# Mutating an antibody Fv against a bacterial antibiotic biosynthesis monooxygenase

Target, antibiotic biosynthesis monooxygenase (residues unprefixed): MSSDLAFYVQFQVKPERLEEWKDAVREVIDRMSAESTFVSCHMHQDIQDANRFTLYERWNEPSFETFMQNQLEAKSYRQAYHEKLPDMLAQPRTVSFLSHIQEWHQAR

Starting Fv (heavy chain H: and light chain L:, each numbered sequentially): VH: QVQLQQSGAEVKKPGESLKISCEASGYISTKFIIGWVRQMPGKGLEWMGIIKFKKSKTRYSPPFQGQVTITADRSITTAYLEWSSLKASDTAMYYCAREFEYFGLWMLGPWGQGTLVTVSS VL: DIQMTQSPDSLAVSLGERATINCESSQTLYNRNNNLNLLAWYQQKPGQPPKLLISWAFLRMSGVPDRFSGSGSGTSFTLTISSLQAEDVAVYYCQQEGESPSTFGQGTRLEIK

Predicted complex (target, then binder):
Amino acid sequence: MSSDLAFYVQFQVKPERLEEWKDAVREVIDRMSAESTFVSCHMHQDIQDANRFTLYERWNEPSFETFMQNQLEAKSYRQAYHEKLPDMLAQPRTVSFLSHIQEWHQAR
Amino acid sequence: QVQLQQSGAEVKKPGESLKISCEASGYISTKFIIGWVRQMPGKGLEWMGIIKFKKSKTRYSPPFQGQVTITADRSITTAYLEWSSLKASDTAMYYCAREFEYFGLWMLGPWGQGTLVTVSS
Amino acid sequence: DIQMTQSPDSLAVSLGERATINCESSQTLYNRNNNLNLLAWYQQKPGQPPKLLISWAFLRMSGVPDRFSGSGSGTSFTLTISSLQAEDVAVYYCQQEGESPSTFGQGTRLEIK
């Protein structure tokens, strides 16, 4: 019985810090992808605003509480990223906390 | 897995000073925050204030500003609640709790077991 | 400061029946940056520290029975116990989590009728 957590994160990045942010976020996502409860992360850039990005993340943790405890609080690589992140953003990131219901994929 | 252990019950007289402690053990993040909550006999919970361990930054609820002092010793992951001069009205149960703040979200837990402070002549 | 008001002050409910506790805040607890209402519910049994039941108005903490649920938004929130059990006799508190200083409701005492 897996519990797919989902959340959607939006970033507005400072233009002068864009490449630094891209490097930082890719590094943290690479580390996240090795976690046993990681399911997926899809990163997109807004087609009208080159400094706006979104992440759609899915995690197999029992609850958002355990995700926060086991991932956000416990993983040192996340702490380093989260300490410097505000300085790279033009405004605080936004987060929507979601439940996964269903997904469809093209049969091939 | 964080656990909070508070110092034992205290019986004091008005005018005496007191310092009670809340020691954290287990995994401690760089954003470690301890809050203090007062519960007067037969009354509800009152948030007193917090200390952020990283910079020893405090924030108090207005009724407690200037009435108590919250401090921390990062080397032993311990927060303190201190009175310079106790009053009978300070008789209460005092709880510490970990506050987890992320994206402006605050969570209280785990809680210490409580420290009963009795101030009487 | 955000004032938190609970109703009723006390409530008696028969075993197996539904208990409903309300909490009103003087200001909205909705945070548009994370799309959450920053409201928590606590249970406190005699001689014990408070126990966090629900955060963000709806999120049940691990180990909390599914008969407990939270709902509401903005300034009006509800804690519901769908089928009261004997171990649910306690005082329940709401707390706003989004503004310093954080504040608690005055508490609601729940008893078996």

All structures and effects on binding here are a model's predictions, presumably reasonable but not measured.

## H:Y27F and H:K31F

Q: The starting Fv has no reliable pose, so its contacts are unknown. What happens when two CDR-H1 residues, H:Y27 and H:K31, become phenylalanine?

A: The mutant is more likely to bind, by the model, and becomes the parent. H:F27 rests on A74, and H:F31 on Q79 and E83. Added nonpolar surface probably helps the loop settle against these helical residues, though neither mutation is tested alone.

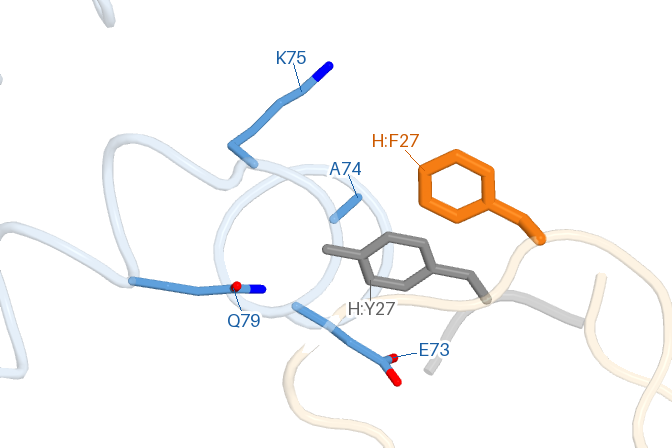
H:Y27F beside E73, A74, K75 and Q79, with the old side chain gray, the new one orange and target residues blue. Throughout, dashed lines are the polar contacts of just the one model drawn; the text goes by what most predictions agree on, which may be fewer bonds.

## H:S29D, H:F103I and L:S62V

Q: H:S29 grazes E73 and Q79, H:F103 in CDR-H3 brushes H82, P86 and R93, and L:S62 in CDR-L2 hydrogen-bonds to E65. How do aspartate, isoleucine and valine fare in their respective places?

A: The combination is computed to be strongly unfavorable, and the parent stays. No dependable pose remains. Aspartate may repel E73, isoleucine has less reach than phenylalanine, and valine lacks serine's hydroxyl; any could be responsible.

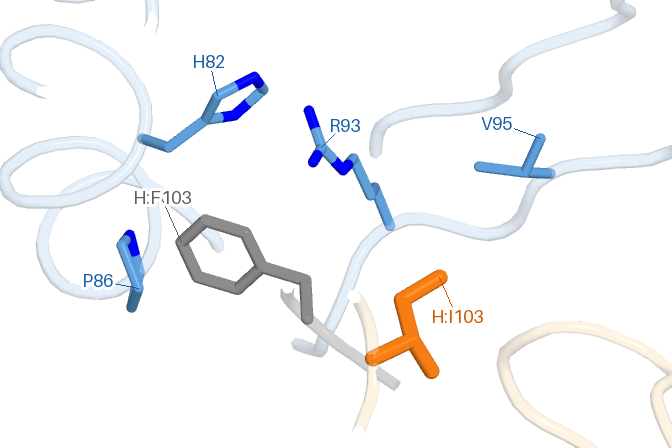
H:F103I with H82, P86, R93 and V95.

## H:W106R, L:N33Y and L:L59M

Q: H:W106 lightly touches M68, as L:L59 does F64, while L:N33 in CDR-L1 pairs backbone to backbone with V95. What follows from arginine at H:106, tyrosine at L:33 and methionine at L:59?

A: By the model, binding is more likely, and all three carry forward. L:Y33 keeps the backbone bond and adds packing on P92. H:R106 has no stable contact, L:M59 still only skims F64, and H:F103 gains V9. An aromatic ring against proline is a plausible but unisolated source of the gain.

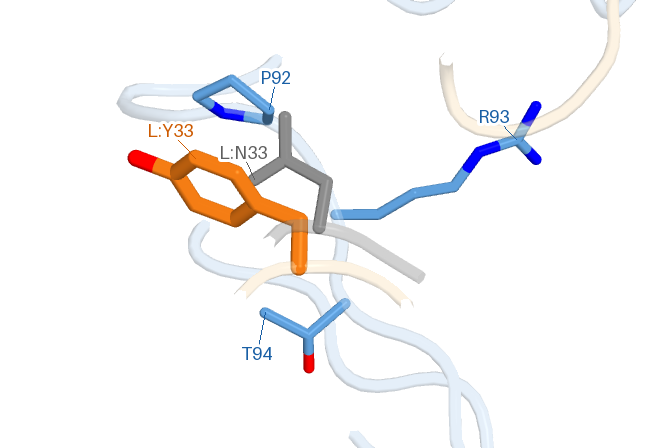
L:N33Y with P92, R93 and T94.

## H:T30P and L:N37D

Q: H:T30 hydrogen-bonds to Q79, including through its backbone, and L:N37 makes no lasting contact. What do proline at H:30 and aspartate at L:37 do?

A: Predicted binding is about unchanged, so the parent is kept. H:P30, which has neither a hydroxyl nor a backbone NH, merely grazes Q79, and H:S29 loses its packing on E73. L:D37 makes no contact either. The bonds to Q79 seem dispensable here.

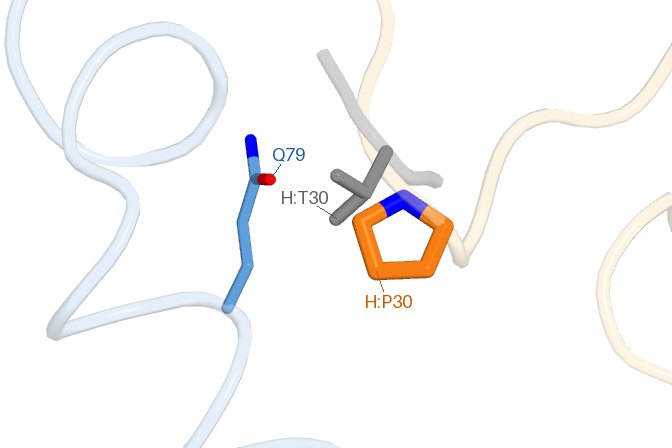
H:T30P beside Q79.

## H:Y102F and L:G98L

Q: H:Y102 in CDR-H3 lies against F64, L72 and H82, while L:G98 in CDR-L3 has no steady contact. What if the tyrosine loses its hydroxyl and the glycine becomes leucine?

A: The pair is computed to be roughly neutral and is not adopted. H:F102 keeps L72 and H82 but leaves F64, and L:L98 finds no partner. The ring apparently matters more than its hydroxyl.

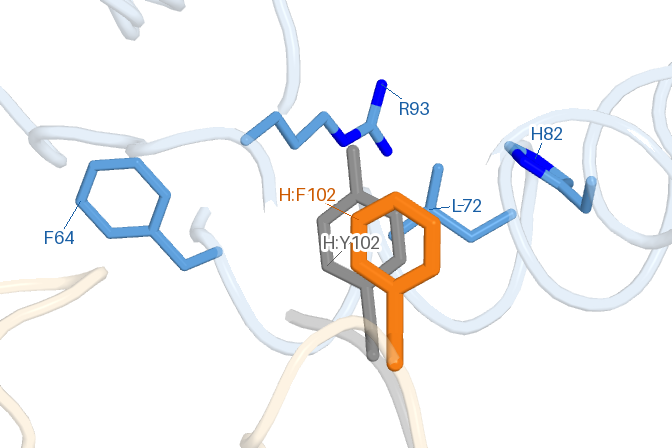
H:Y102F among F64, L72, H82 and R93.

## H:E101D, H:Y102F and L:N31S

Q: H:Y102 still touches F64, L72 and H82. How does its change to phenylalanine fare alongside shortening H:E101 to aspartate and L:N31 to serine, both without steady target contacts?

A: This set is computed to be favorable and gives the next parent. H:F102 sits on L72 and H82, and neither shortened residue engages the target. H:F103 trades V9 and V95 for packing on H82 and L85, and L:N34 gains a hydrogen bond to R93. Since H:Y102F brought no gain in the previous mutant, the shorter residues may help by reshaping their loops.

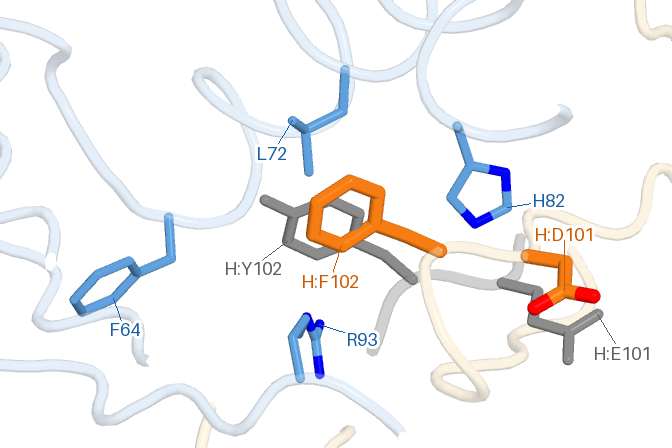
H:Y102F and H:E101D with F64, L72, H82 and R93.

## H:F31R and L:Y33N

Q: H:F31 lies on Q79 and E83, and L:Y33 covers P92 while bonding to the V95 backbone. What happens with arginine at H:31 and the original asparagine at L:33?

A: The mutant is far less likely to bind, by the model, and is dropped. Its pose becomes uncertain. Losing rings at two separate patches probably outweighs any attraction between arginine and E83.

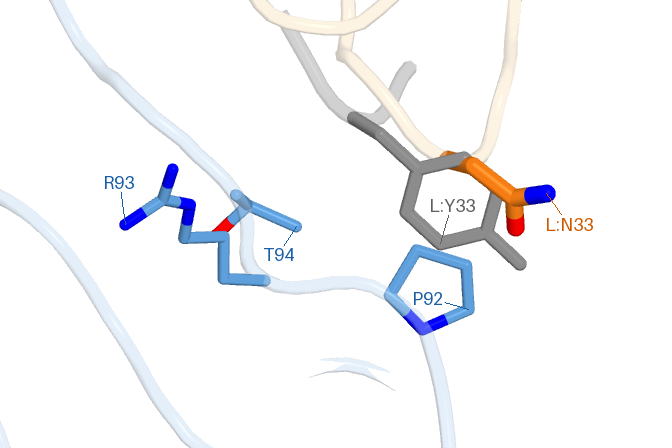
L:Y33N near P92, R93 and T94.

## H:R98N

Q: H:R98, at the base of CDR-H3, forms a salt bridge with E73. What is the effect of asparagine?

A: This single mutation is computed to be strongly unfavorable, leaving the parent in place. H:N98 holds no target contact. Short and neutral, it presumably offers neither the reach nor the charge that suits E73.

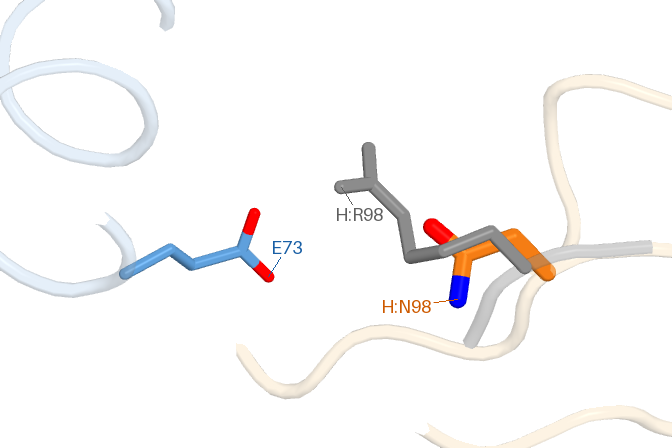
H:R98N with E73.

## H:R98Y and H:F100L

Q: Near the bridge from H:R98 to E73, H:F100 packs against M68, L72 and E73. How do tyrosine at H:98 and leucine at H:100 compare?

A: Binding becomes much less likely, by the model, and both are discarded. H:Y98 packs against and hydrogen-bonds to E73, while H:L100 retains only E73. CDR-H1 contacts shift, H:F103 loses L85, and L:N34 loses V95. A neutral hydrogen bond may be a poor substitute for the salt bridge, and leucine covers less of the nonpolar patch.

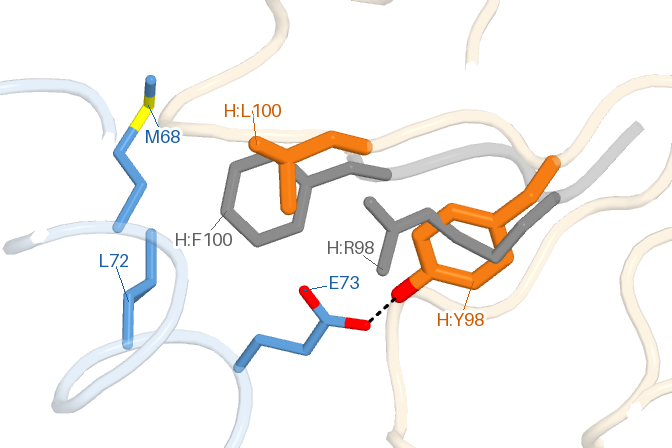
H:F100L and H:R98Y with M68, L72 and E73.

## H:F27Y, H:F31R and H:S56G

Q: H:F27 rests on A74 and H:F31 on Q79 and E83, while H:S56 in CDR-H2 has no stable contact. What comes of tyrosine, arginine and glycine, respectively?

A: Together they are computed to be highly unfavorable, and the parent stands. H:Y27 keeps A74 and adds a hydrogen bond to its backbone, but H:R31 only skims Q79, and H:G56 makes no contact. CDR-H3 loses packing on L72, L85 and F97. H:F31R is common to two poor mutants, making it a suspect, though never an isolated one.

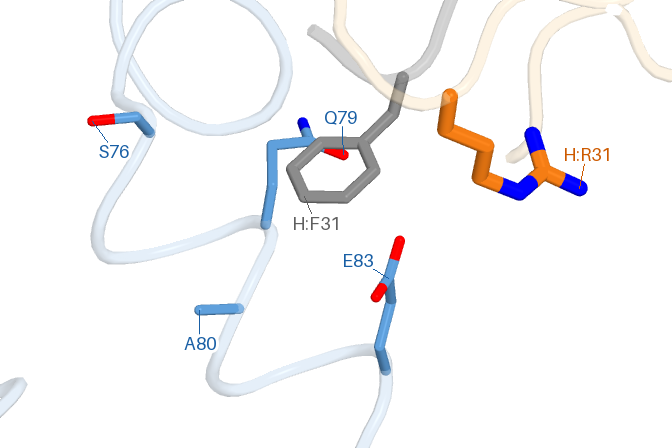
H:F31R with S76, Q79, A80 and E83.

## L:R32L and L:N34K

Q: In CDR-L1, L:R32 brushes T94, and L:N34 hydrogen-bonds to R93 and packs against V95. What if they become leucine and lysine, respectively?

A: The model rates this mutant far less likely to bind, so it is set aside. It has no trustworthy pose. Lysine puts a positive charge near R93 and cannot accept a hydrogen bond from it, a likely cost, although L:R32L may contribute.

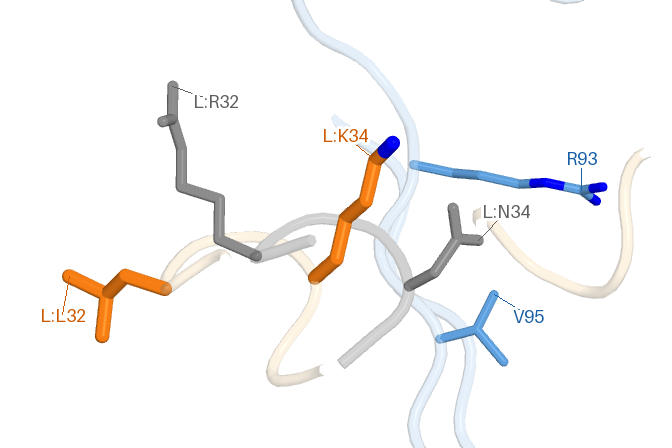
L:N34K and L:R32L with R93 and V95.

## L:Y33D

Q: L:Y33 has its ring on P92 and its backbone paired with V95. What does aspartate do here?

A: The parent is retained, as the change is computed to be very unfavorable. L:D33 only brushes P92 through V95, without the backbone bond. L:N34 loses its bond to R93, and the heavy chain loses packing on E83 and L85. Similarly sized asparagine held the backbone bond earlier, so the charge may hurt in addition to the missing ring.

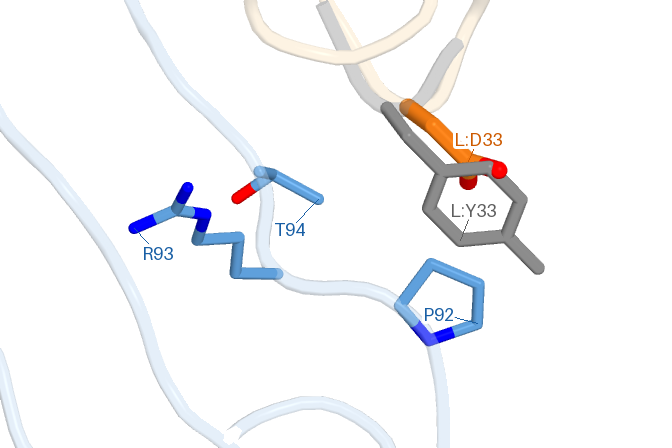
L:Y33D beside P92, R93 and T94.

## H:F31W, H:F100M and L:N35D

Q: H:F31 contacts Q79 and E83, H:F100 covers M68, L72 and E73, and L:N35 hydrogen-bonds to the V95 backbone. How do tryptophan, methionine and aspartate fare, in that order?

A: By the model, the mutant is much less likely to bind, and it is not kept. No pose is convincing. Tryptophan may be too bulky, methionine lacks a flat face, and aspartate's side chain cannot donate a hydrogen bond. Their effects cannot be separated.

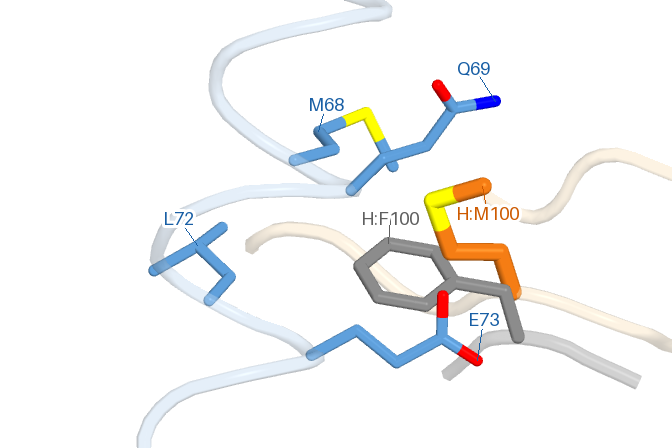
H:F100M with M68, Q69, L72 and E73.

## H:F27Y, H:F102K and L:N35Q

Q: H:F27 touches A74, H:F102 lies against L72 and H82, and L:N35 bonds to the V95 backbone. What results from tyrosine at H:27, lysine at H:102 and glutamine at L:35?

A: The computed effect is sharply unfavorable, and the parent holds. The model cannot place the Fv with confidence. Burying lysine against L72 could be costly, and the longer glutamine may misplace its amide, but no mutation is singled out.

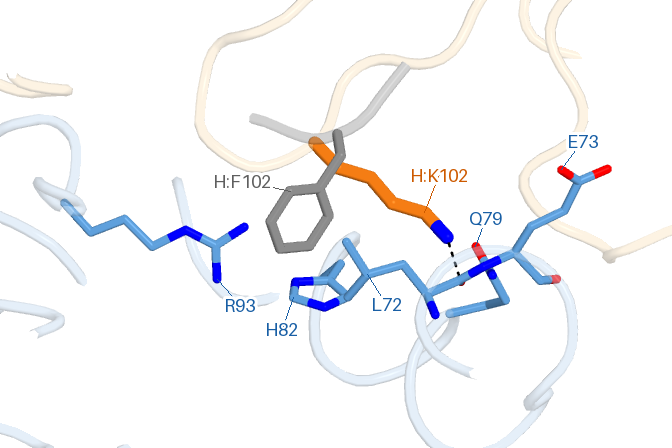
H:F102K among L72, E73, Q79, H82 and R93.

## H:I33L

Q: H:I33 in CDR-H1 has no persistent target contact. What happens when it becomes its isomer, leucine?

A: The mutation is computed to be favorable and joins the parent. H:L33 makes no steady contact either, but H:T30 gains E83, H:F31 moves from E83 to H82, and L:S62 regains a hydrogen bond to E65. The effect is probably indirect, with altered packing inside the Fv adjusting the loop.

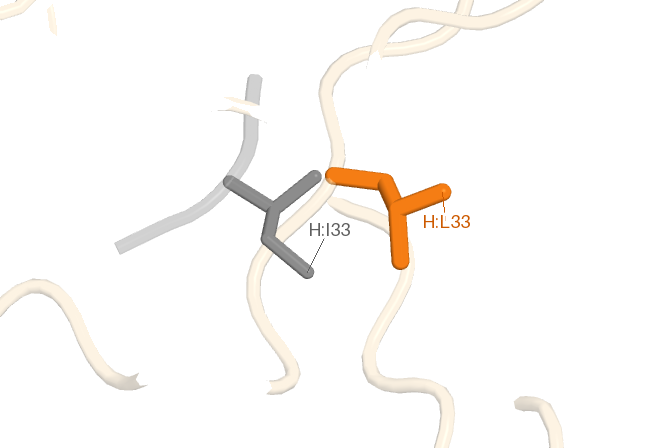
H:I33L, with no target residue close enough to draw.

## L:N37D

Q: L:N37 in CDR-L1 still makes no lasting contact. What does aspartate do on its own?

A: The mutant is about as likely to bind as the parent, by the model, and the parent stays. L:D37 does not engage the target, so its charge probably matters little.

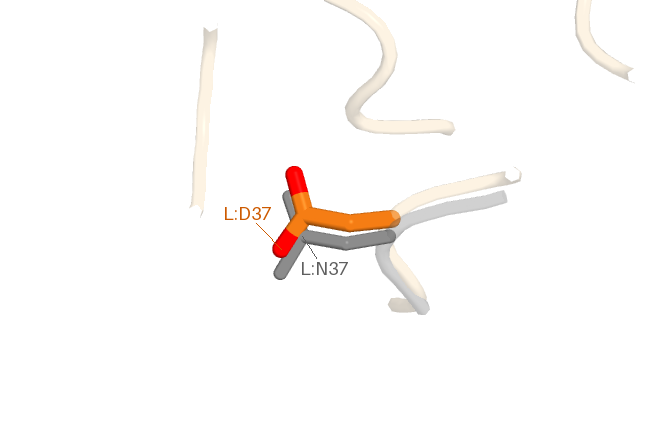
L:N37D, with no target residue near enough to show.

## What this target wants from a binder

The best design is the H:I33L mutant, which also carries H:Y27F, H:K31F, H:E101D, H:Y102F, H:W106R, L:N31S, L:N33Y and L:L59M. It has a confident predicted interface and is far more likely to bind than the starting Fv, by the model.

Its sequence: VH: QVQLQQSGAEVKKPGESLKISCEASGFISTFFLIGWVRQMPGKGLEWMGIIKFKKSKTRYSPPFQGQVTITADRSITTAYLEWSSLKASDTAMYYCAREFDFFGLRMLGPWGQGTLVTVSS VL: DIQMTQSPDSLAVSLGERATINCESSQTLYSRYNNLNLLAWYQQKPGQPPKLLISWAFMRMSGVPDRFSGSGSGTSFTLTISSLQAEDVAVYYCQQEGESPSTFGQGTRLEIK

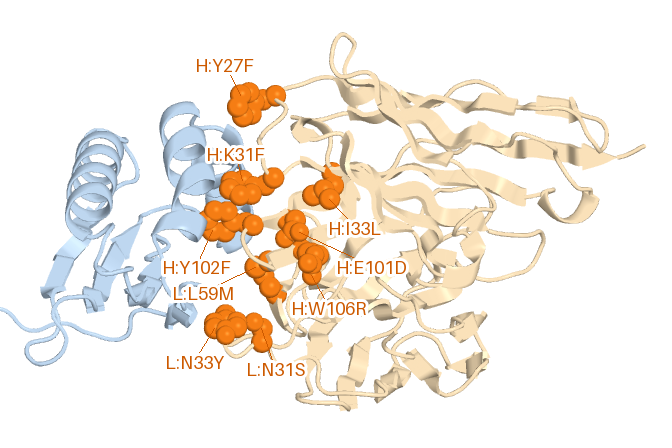
The final complex, with the target pale blue, the binder pale orange and side chains that differ from the start as orange spheres.

Against the helices, the predictions favor aromatic rings: H:F27 on E73 and A74, H:F31 on Q79 and H82, H:F100 on M68 and E73, H:F102 on L72 and H82, and H:F103 on H82, L85, P86 and R93. Tyrosine also serves at H:102. Among these rings, a long positive side chain, H:R98, pairs with E73.

Along P92 to V95, they favor a ring at L:33, whose backbone pairs with V95, and short neutral amides at L:34 and L:35 for hydrogen bonds to R93 and the V95 backbone. L:W56, helped by nonpolar H:L105, H:M107, L:L36 and L:M59, covers F64, M68 and F97, while L:S62 offers a hydroxyl to E65. Leucine at H:33 helps without touching the target.

The clearest things to avoid, each tested alone, are asparagine at H:98 and aspartate at L:33. With less certainty, because these mutations came in groups, the predictions also disfavor replacing the phenylalanines with charged, smaller or bulkier residues, and altering the asparagines at L:34 and L:35.